The binder, a nanobody, covers a mostly helical surface of its target, where hydrophobic side chains lie among glutamines and charged residues, with a strand and a loop at the edges. The target is a STAS/SEC14 domain-containing protein from an unclassified Haloarcula, and the sequence may be one domain of it. All structures and binding effects here come from modelling, and none is an experimental measurement.

Target: MSATESVQNWDVRIEDNTVVVELPENIKFDQQTGEKINQQFFVATGQTHVESVLTLLRVEEPLSSGLFEEVKRGANKAAVDGATRWAIYFQEKIKGMAFESNIEGLETKVFENEQRARDWVY

Starting nanobody: QVQLVESGGGLVQAGGSLRLSCAASGYTSGIEIMGWFRQAPGKEREGVAAMDLEEGFALYADSVKGRFTISRDKGKNTVYLQMDSLKPEDTATYYCAADWLDAYGIWYKQWGQGTQVTVSS

Numbering runs sequentially along each chain, without an antibody numbering scheme. Each trial is compared with the reference, the best design up to that point. Changes are always in the binder.

## Trial 1: Position 99

What does D99→E do in CDR3? Predicted binding is essentially unchanged. Both acids form a salt bridge with target K77 and sit near the like charge of target D81. The longer glutamate no longer nestles against K77, and the binder loses its R45 backbone hydrogen bond to target T48 and its W107 contact with target V80. The starting design remains the reference.

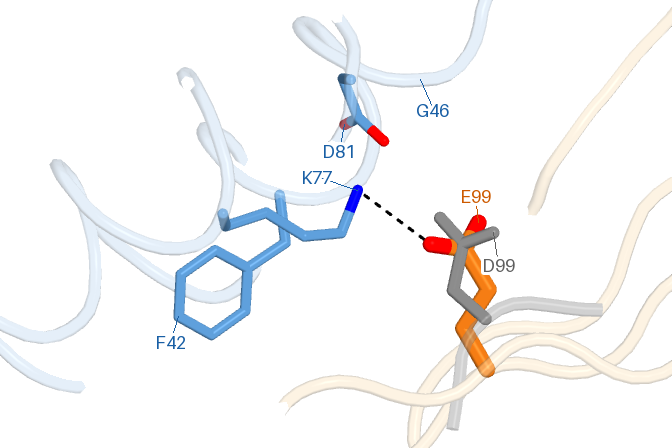
D99→E beside target K77 and D81, with the old side chain gray, the new one orange and target residues blue. Each close-up shows one of several predicted models, with close polar atoms joined by dashes; the description keeps to bonds found in a majority of the models.

## Trial 2: Positions 33 and 107

How does I33→T in CDR1 fare together with W107→F in CDR3? The pair is predicted to strengthen binding. Threonine keeps isoleucine's contact with target F42 but gives up V43. Phenylalanine, like tryptophan, lies against target F42, K77 and V80, and the residue gains a backbone hydrogen bond to N76.

Binder E32, D52 and L59 now reach target F42, Q39 and Q47 respectively, while binder F37 and R45 lose hold of target T48. Smaller side chains may let the binder settle differently, though neither change can be credited alone. Both enter the reference.

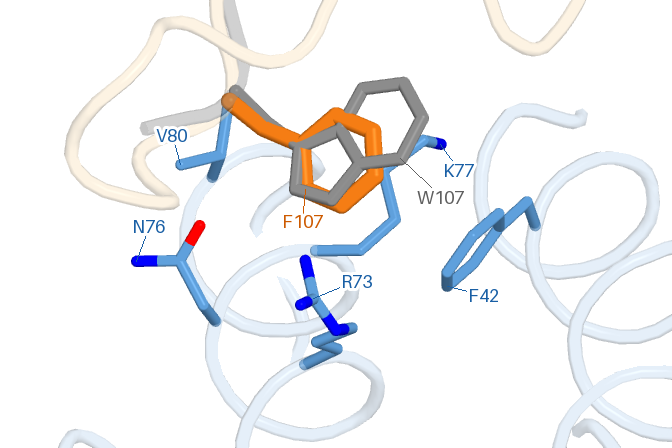
W107→F among target F42, R73, N76, K77 and V80.

## Trial 3: Positions 33 and 103

What follows from T33→I with A103→I? The modelled interface deteriorates sharply. I33 regains target V43, but binder E32 loses target F42 and binder L59 loses target Q47. Position 103, in CDR3, has no lasting target contact with either side chain. Added bulk might disturb the loops, but the blame cannot be divided. The reference stands.

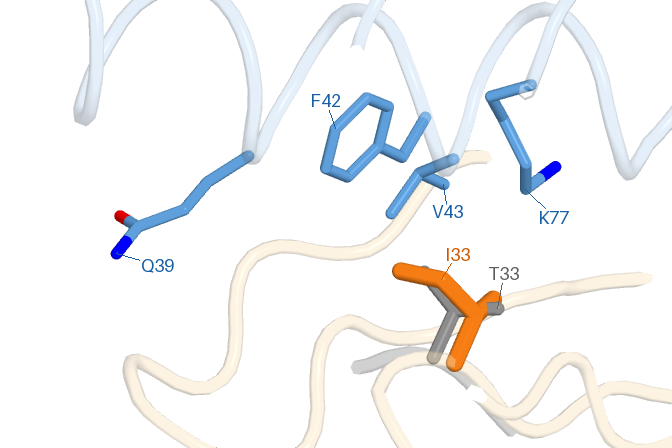
T33→I near target Q39, F42, V43 and K77.

## Trial 4: Positions 57 and 107

What happens with F57→H in CDR2 and F107→G? Predicted binding is greatly reduced, and the binder can no longer be placed reliably. In the reference, F57 covers target Q40 and V43, and F107 covers F42, K77 and V80. Histidine is more polar and glycine has no side chain, so lost hydrophobic contact is a plausible cause. Neither change is kept.

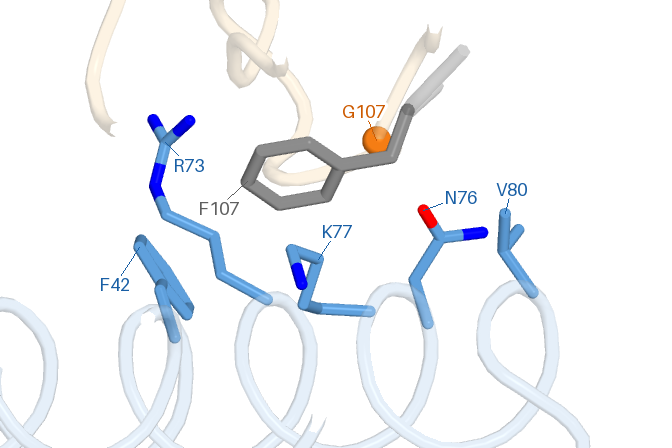
F107→G, laid onto the earlier design's pose, with target F42, R73, N76, K77 and V80.

## Trial 5: Position 55

How does the design respond to E55→D in CDR2? It is predicted to bind far worse, with no dependable placement on the target. E55 only grazes target Q39, and aspartate keeps its charge, so the contacts do not explain so large an effect. The reference retains E55.

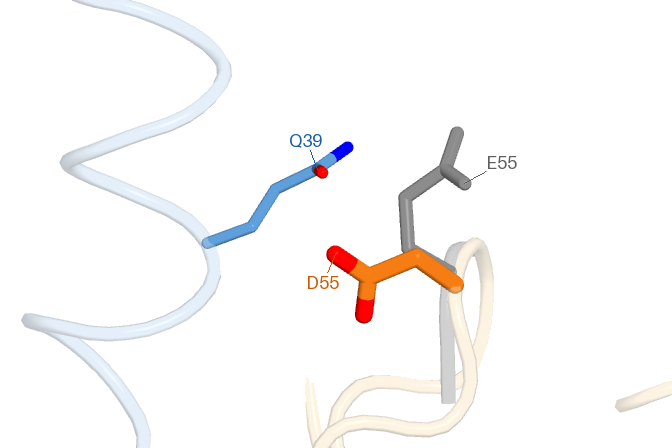
E55→D next to target Q39.

## Trial 6: Position 99

What comes of D99→F? It is expected to hurt badly, leaving the binding geometry uncertain. Phenylalanine cannot make aspartate's salt bridge to target K77, and it brings a bulky ring into a charged spot. Since glutamate was tolerated, an acid probably matters here despite the nearby target D81. D99 stays.

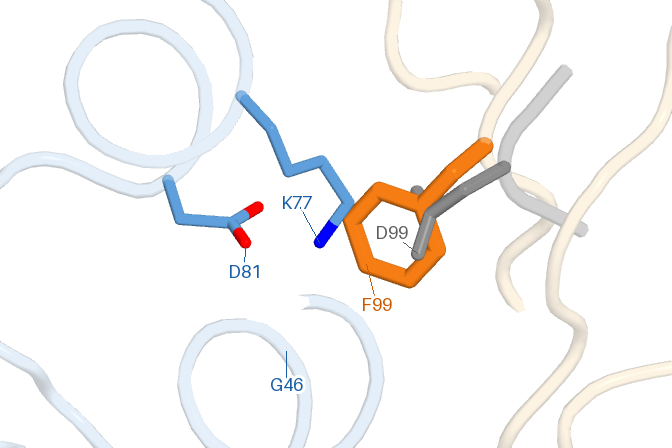
D99→F with target G46, K77 and D81.

## Trial 7: Positions 50 and 52

What do A50→S and D52→S do in CDR2? The modelled interface improves. Position 50 still brushes target V43 and Q47, and position 52 still rests against Q39, so the contacts offer no clear explanation. Small, neutral hydroxyl side chains may suit this glutamine-rich surface. Both serines join the reference.

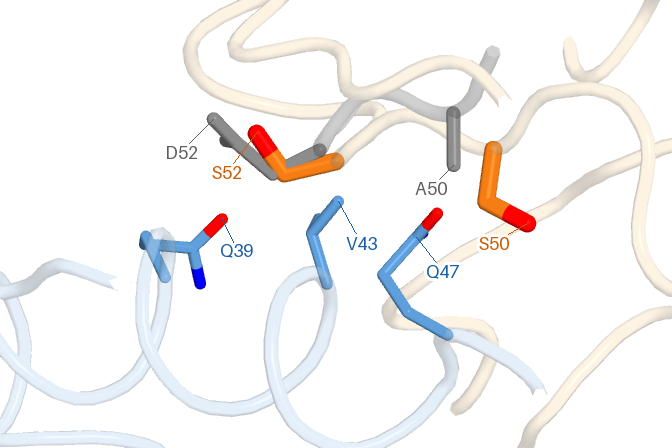
A50→S and D52→S facing target Q39, V43 and Q47.

## Trial 8: Position 55

What does E55→D do with those serines in place? Predicted binding is about the same. Either acid lies against target Q39, and binder E54 now touches it too. The contrast with trial 5 suggests that the effect depends on the surrounding design. The reference keeps E55.

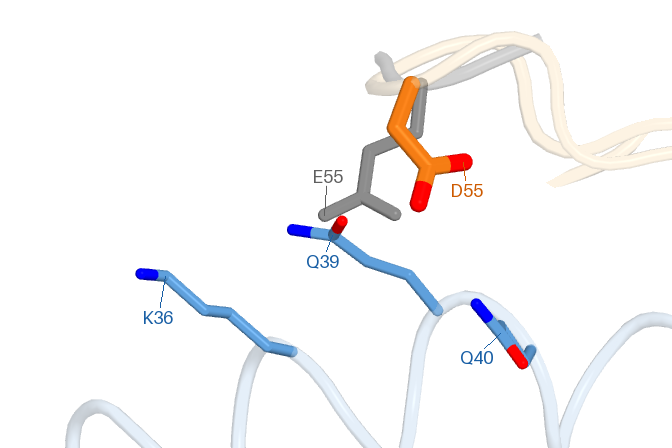
E55→D near target K36, Q39 and Q40.

## Trial 9: Positions 57 and 59

How do F57→W and L59→H fare in CDR2? They are predicted to weaken binding severely, and no trustworthy arrangement of the complex emerges. In the reference, F57 meets target Q40 and V43, while L59 meets V43, A44 and Q47. Tryptophan may be too large, or histidine too polar for the valine and alanine. Both are dropped.

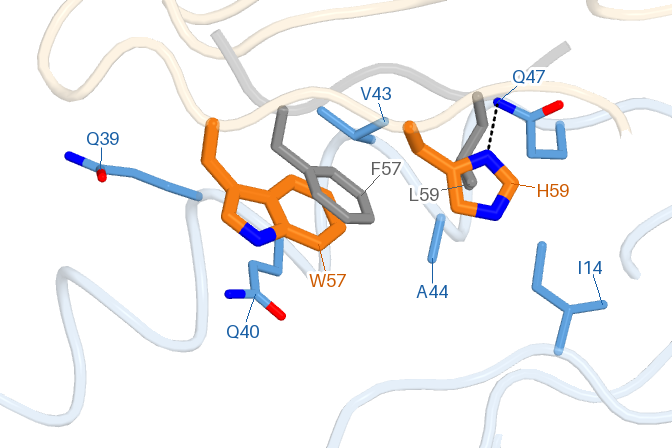
F57→W and L59→H with target I14, Q39, Q40, V43, A44 and Q47.

## Trial 10: Position 107

What is the effect of F107→M alone? The variant is predicted to bind worse. Methionine keeps target F42, K77 and the backbone hydrogen bond to N76, but loses phenylalanine's packing against R73 and N76. Binder K109 also comes near the like charge of target K77. A flat ring probably fills this site better than a flexible chain. F107 stays.

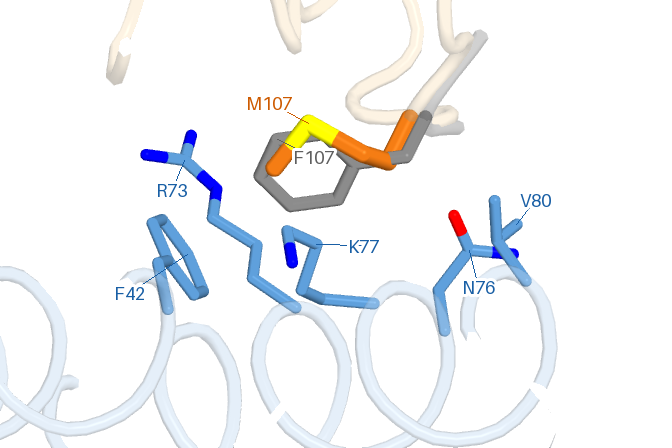
F107→M among target F42, R73, N76, K77 and V80.

## Trial 11: Positions 54 and 59

What results from E54→D with L59→F? Predicted binding falls steeply, and the binder's position becomes unclear. E54 has only a glancing contact with target Q39, whereas L59 sits against V43, A44 and Q47. A rigid ring may fit poorly in leucine's place, but the shorter acid could also contribute. The reference is unaltered.

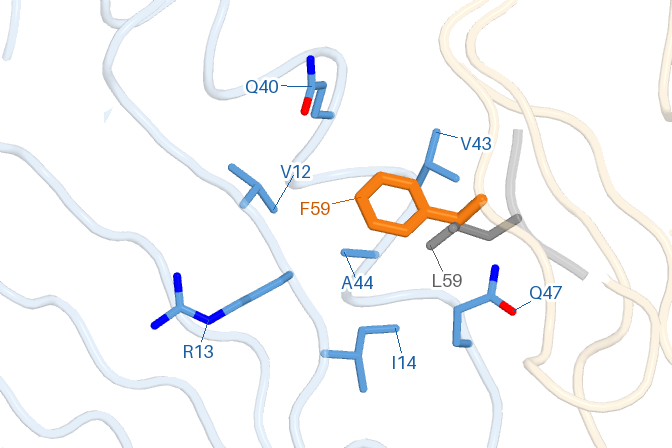
L59→F near target I14, Q40, V43, A44 and Q47.

## Trial 12: Position 108

What does Y108→E do in CDR3? It is expected to help. Neither side chain keeps a steady contact with the target, so the effect is probably indirect, perhaps through loop shape or charge. Binder T33 gains target V43, binder F37 gains target G46, and binder R45 makes a backbone hydrogen bond to target H49, while binder L59 loses target Q47. E108 becomes part of the reference.

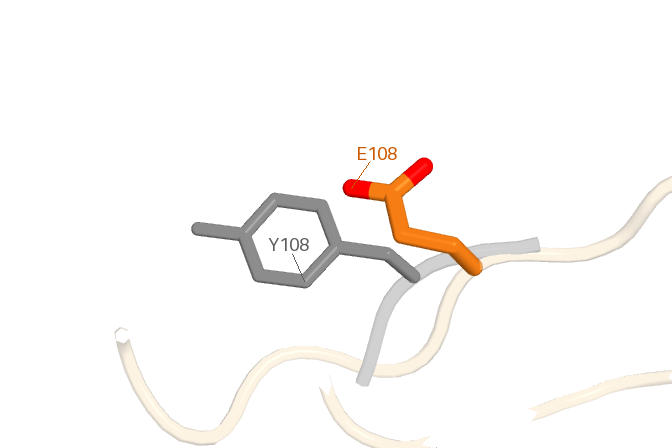
Y108→E, with no target residue close enough to be drawn.

## Trial 13: Positions 52 and 107

How does S52→D fare with F107→V? Predicted binding is much reduced. Aspartate presses against target Q39, where serine only skimmed Q39 and V43. Valine keeps target F42, K77 and the backbone hydrogen bond to N76, but loses packing against N76 and V80.

The reference's backbone hydrogen bonds from binder R45 to target H49, and from binder V48 and S50 to target Q47, disappear, and one forms between binder G47 and target T48. Valine may underfill the site, though its effect cannot be separated from aspartate's. Neither is adopted.

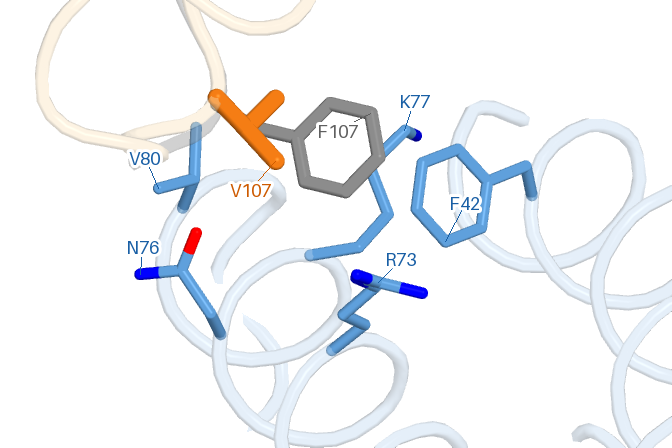
F107→V among target F42, R73, N76, K77 and V80.

## Trial 14: Position 55

What does E55→D do now that E108 is present? It is predicted to weaken binding. Position 55 still touches target Q39, joined by binder E54. Farther away, binder F37 trades target G46 for T48, and binder G47 bonds to T48 as the backbone hydrogen bonds from binder R45 and V48 to target H49 and Q47 vanish. That shift may account for the loss in this setting. E55 is retained.

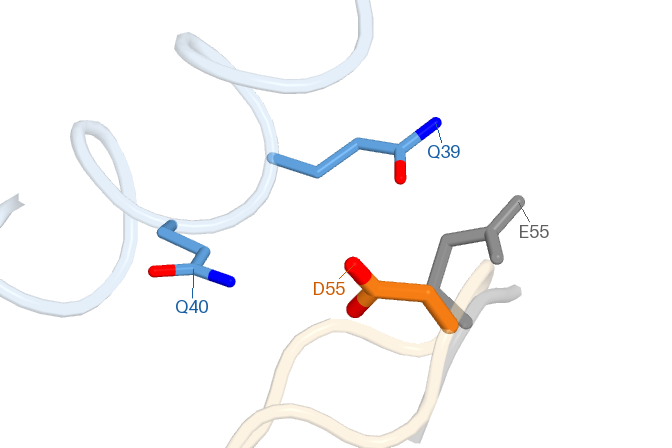
E55→D beside target Q39 and Q40.

## Trial 15: Positions 32 and 50

What follows from E32→K in CDR1 with S50→A? The modelled interface deteriorates. Lysine touches target F42 as glutamate did. Alanine only brushes target V43 and Q47, whereas serine sat closely against Q47 and hydrogen-bonded to it, including through the backbone.

Binder F37, R45 and V48 lose their links to target G46, H49 and Q47. New contacts from binder G47 to target T48, and from binder S52 and E54 to target Q39, apparently do not compensate. The missing hydroxyl is a plausible cause, but the charge reversal may matter too. Both changes are discarded.

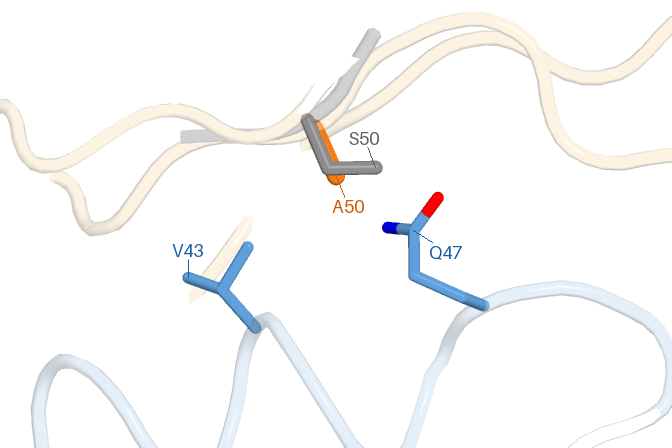
S50→A facing target V43 and Q47.

## The resulting design

The best design is the reference from trial 12, carrying I33→T, A50→S, D52→S, W107→F and Y108→E. It is predicted to bind far better than the start, with moderate confidence in the modelled interface.

Final nanobody: QVQLVESGGGLVQAGGSLRLSCAASGYTSGIETMGWFRQAPGKEREGVASMSLEEGFALYADSVKGRFTISRDKGKNTVYLQMDSLKPEDTATYYCAADWLDAYGIFEKQWGQGTQVTVSS

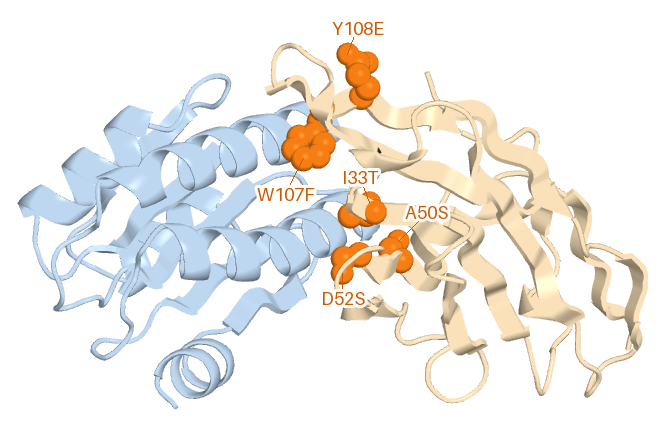
The final complex, with the target pale blue, the binder pale orange and side chains that differ from the start as orange spheres.

## What this target wants

The predictions favor hydrophobic side chains of a particular size over the target's helices: phenylalanine at binder position 107 against target F42, N76, K77 and V80, phenylalanine at 57 against Q40 and V43, and leucine at 59 against V43 and A44. They also favor an acid at 99, paired with target K77.

Small polar residues suit binder positions 33, 50 and 52, with threonine beside target F42 and V43 and serines near Q47 and Q39, although each arrived in a paired change. Glutamate is preferred at 55, by target Q39, and at 108, away from direct contact. Backbone hydrogen bonds to target Q47, H49 and N76 complete the modelled interface.

The predictions argue against replacing the ring at 107 with a smaller or flexible side chain, putting a ring at 99, or shortening E55. Substitutions at 57 and 59 also look risky, though they were only tried alongside other changes.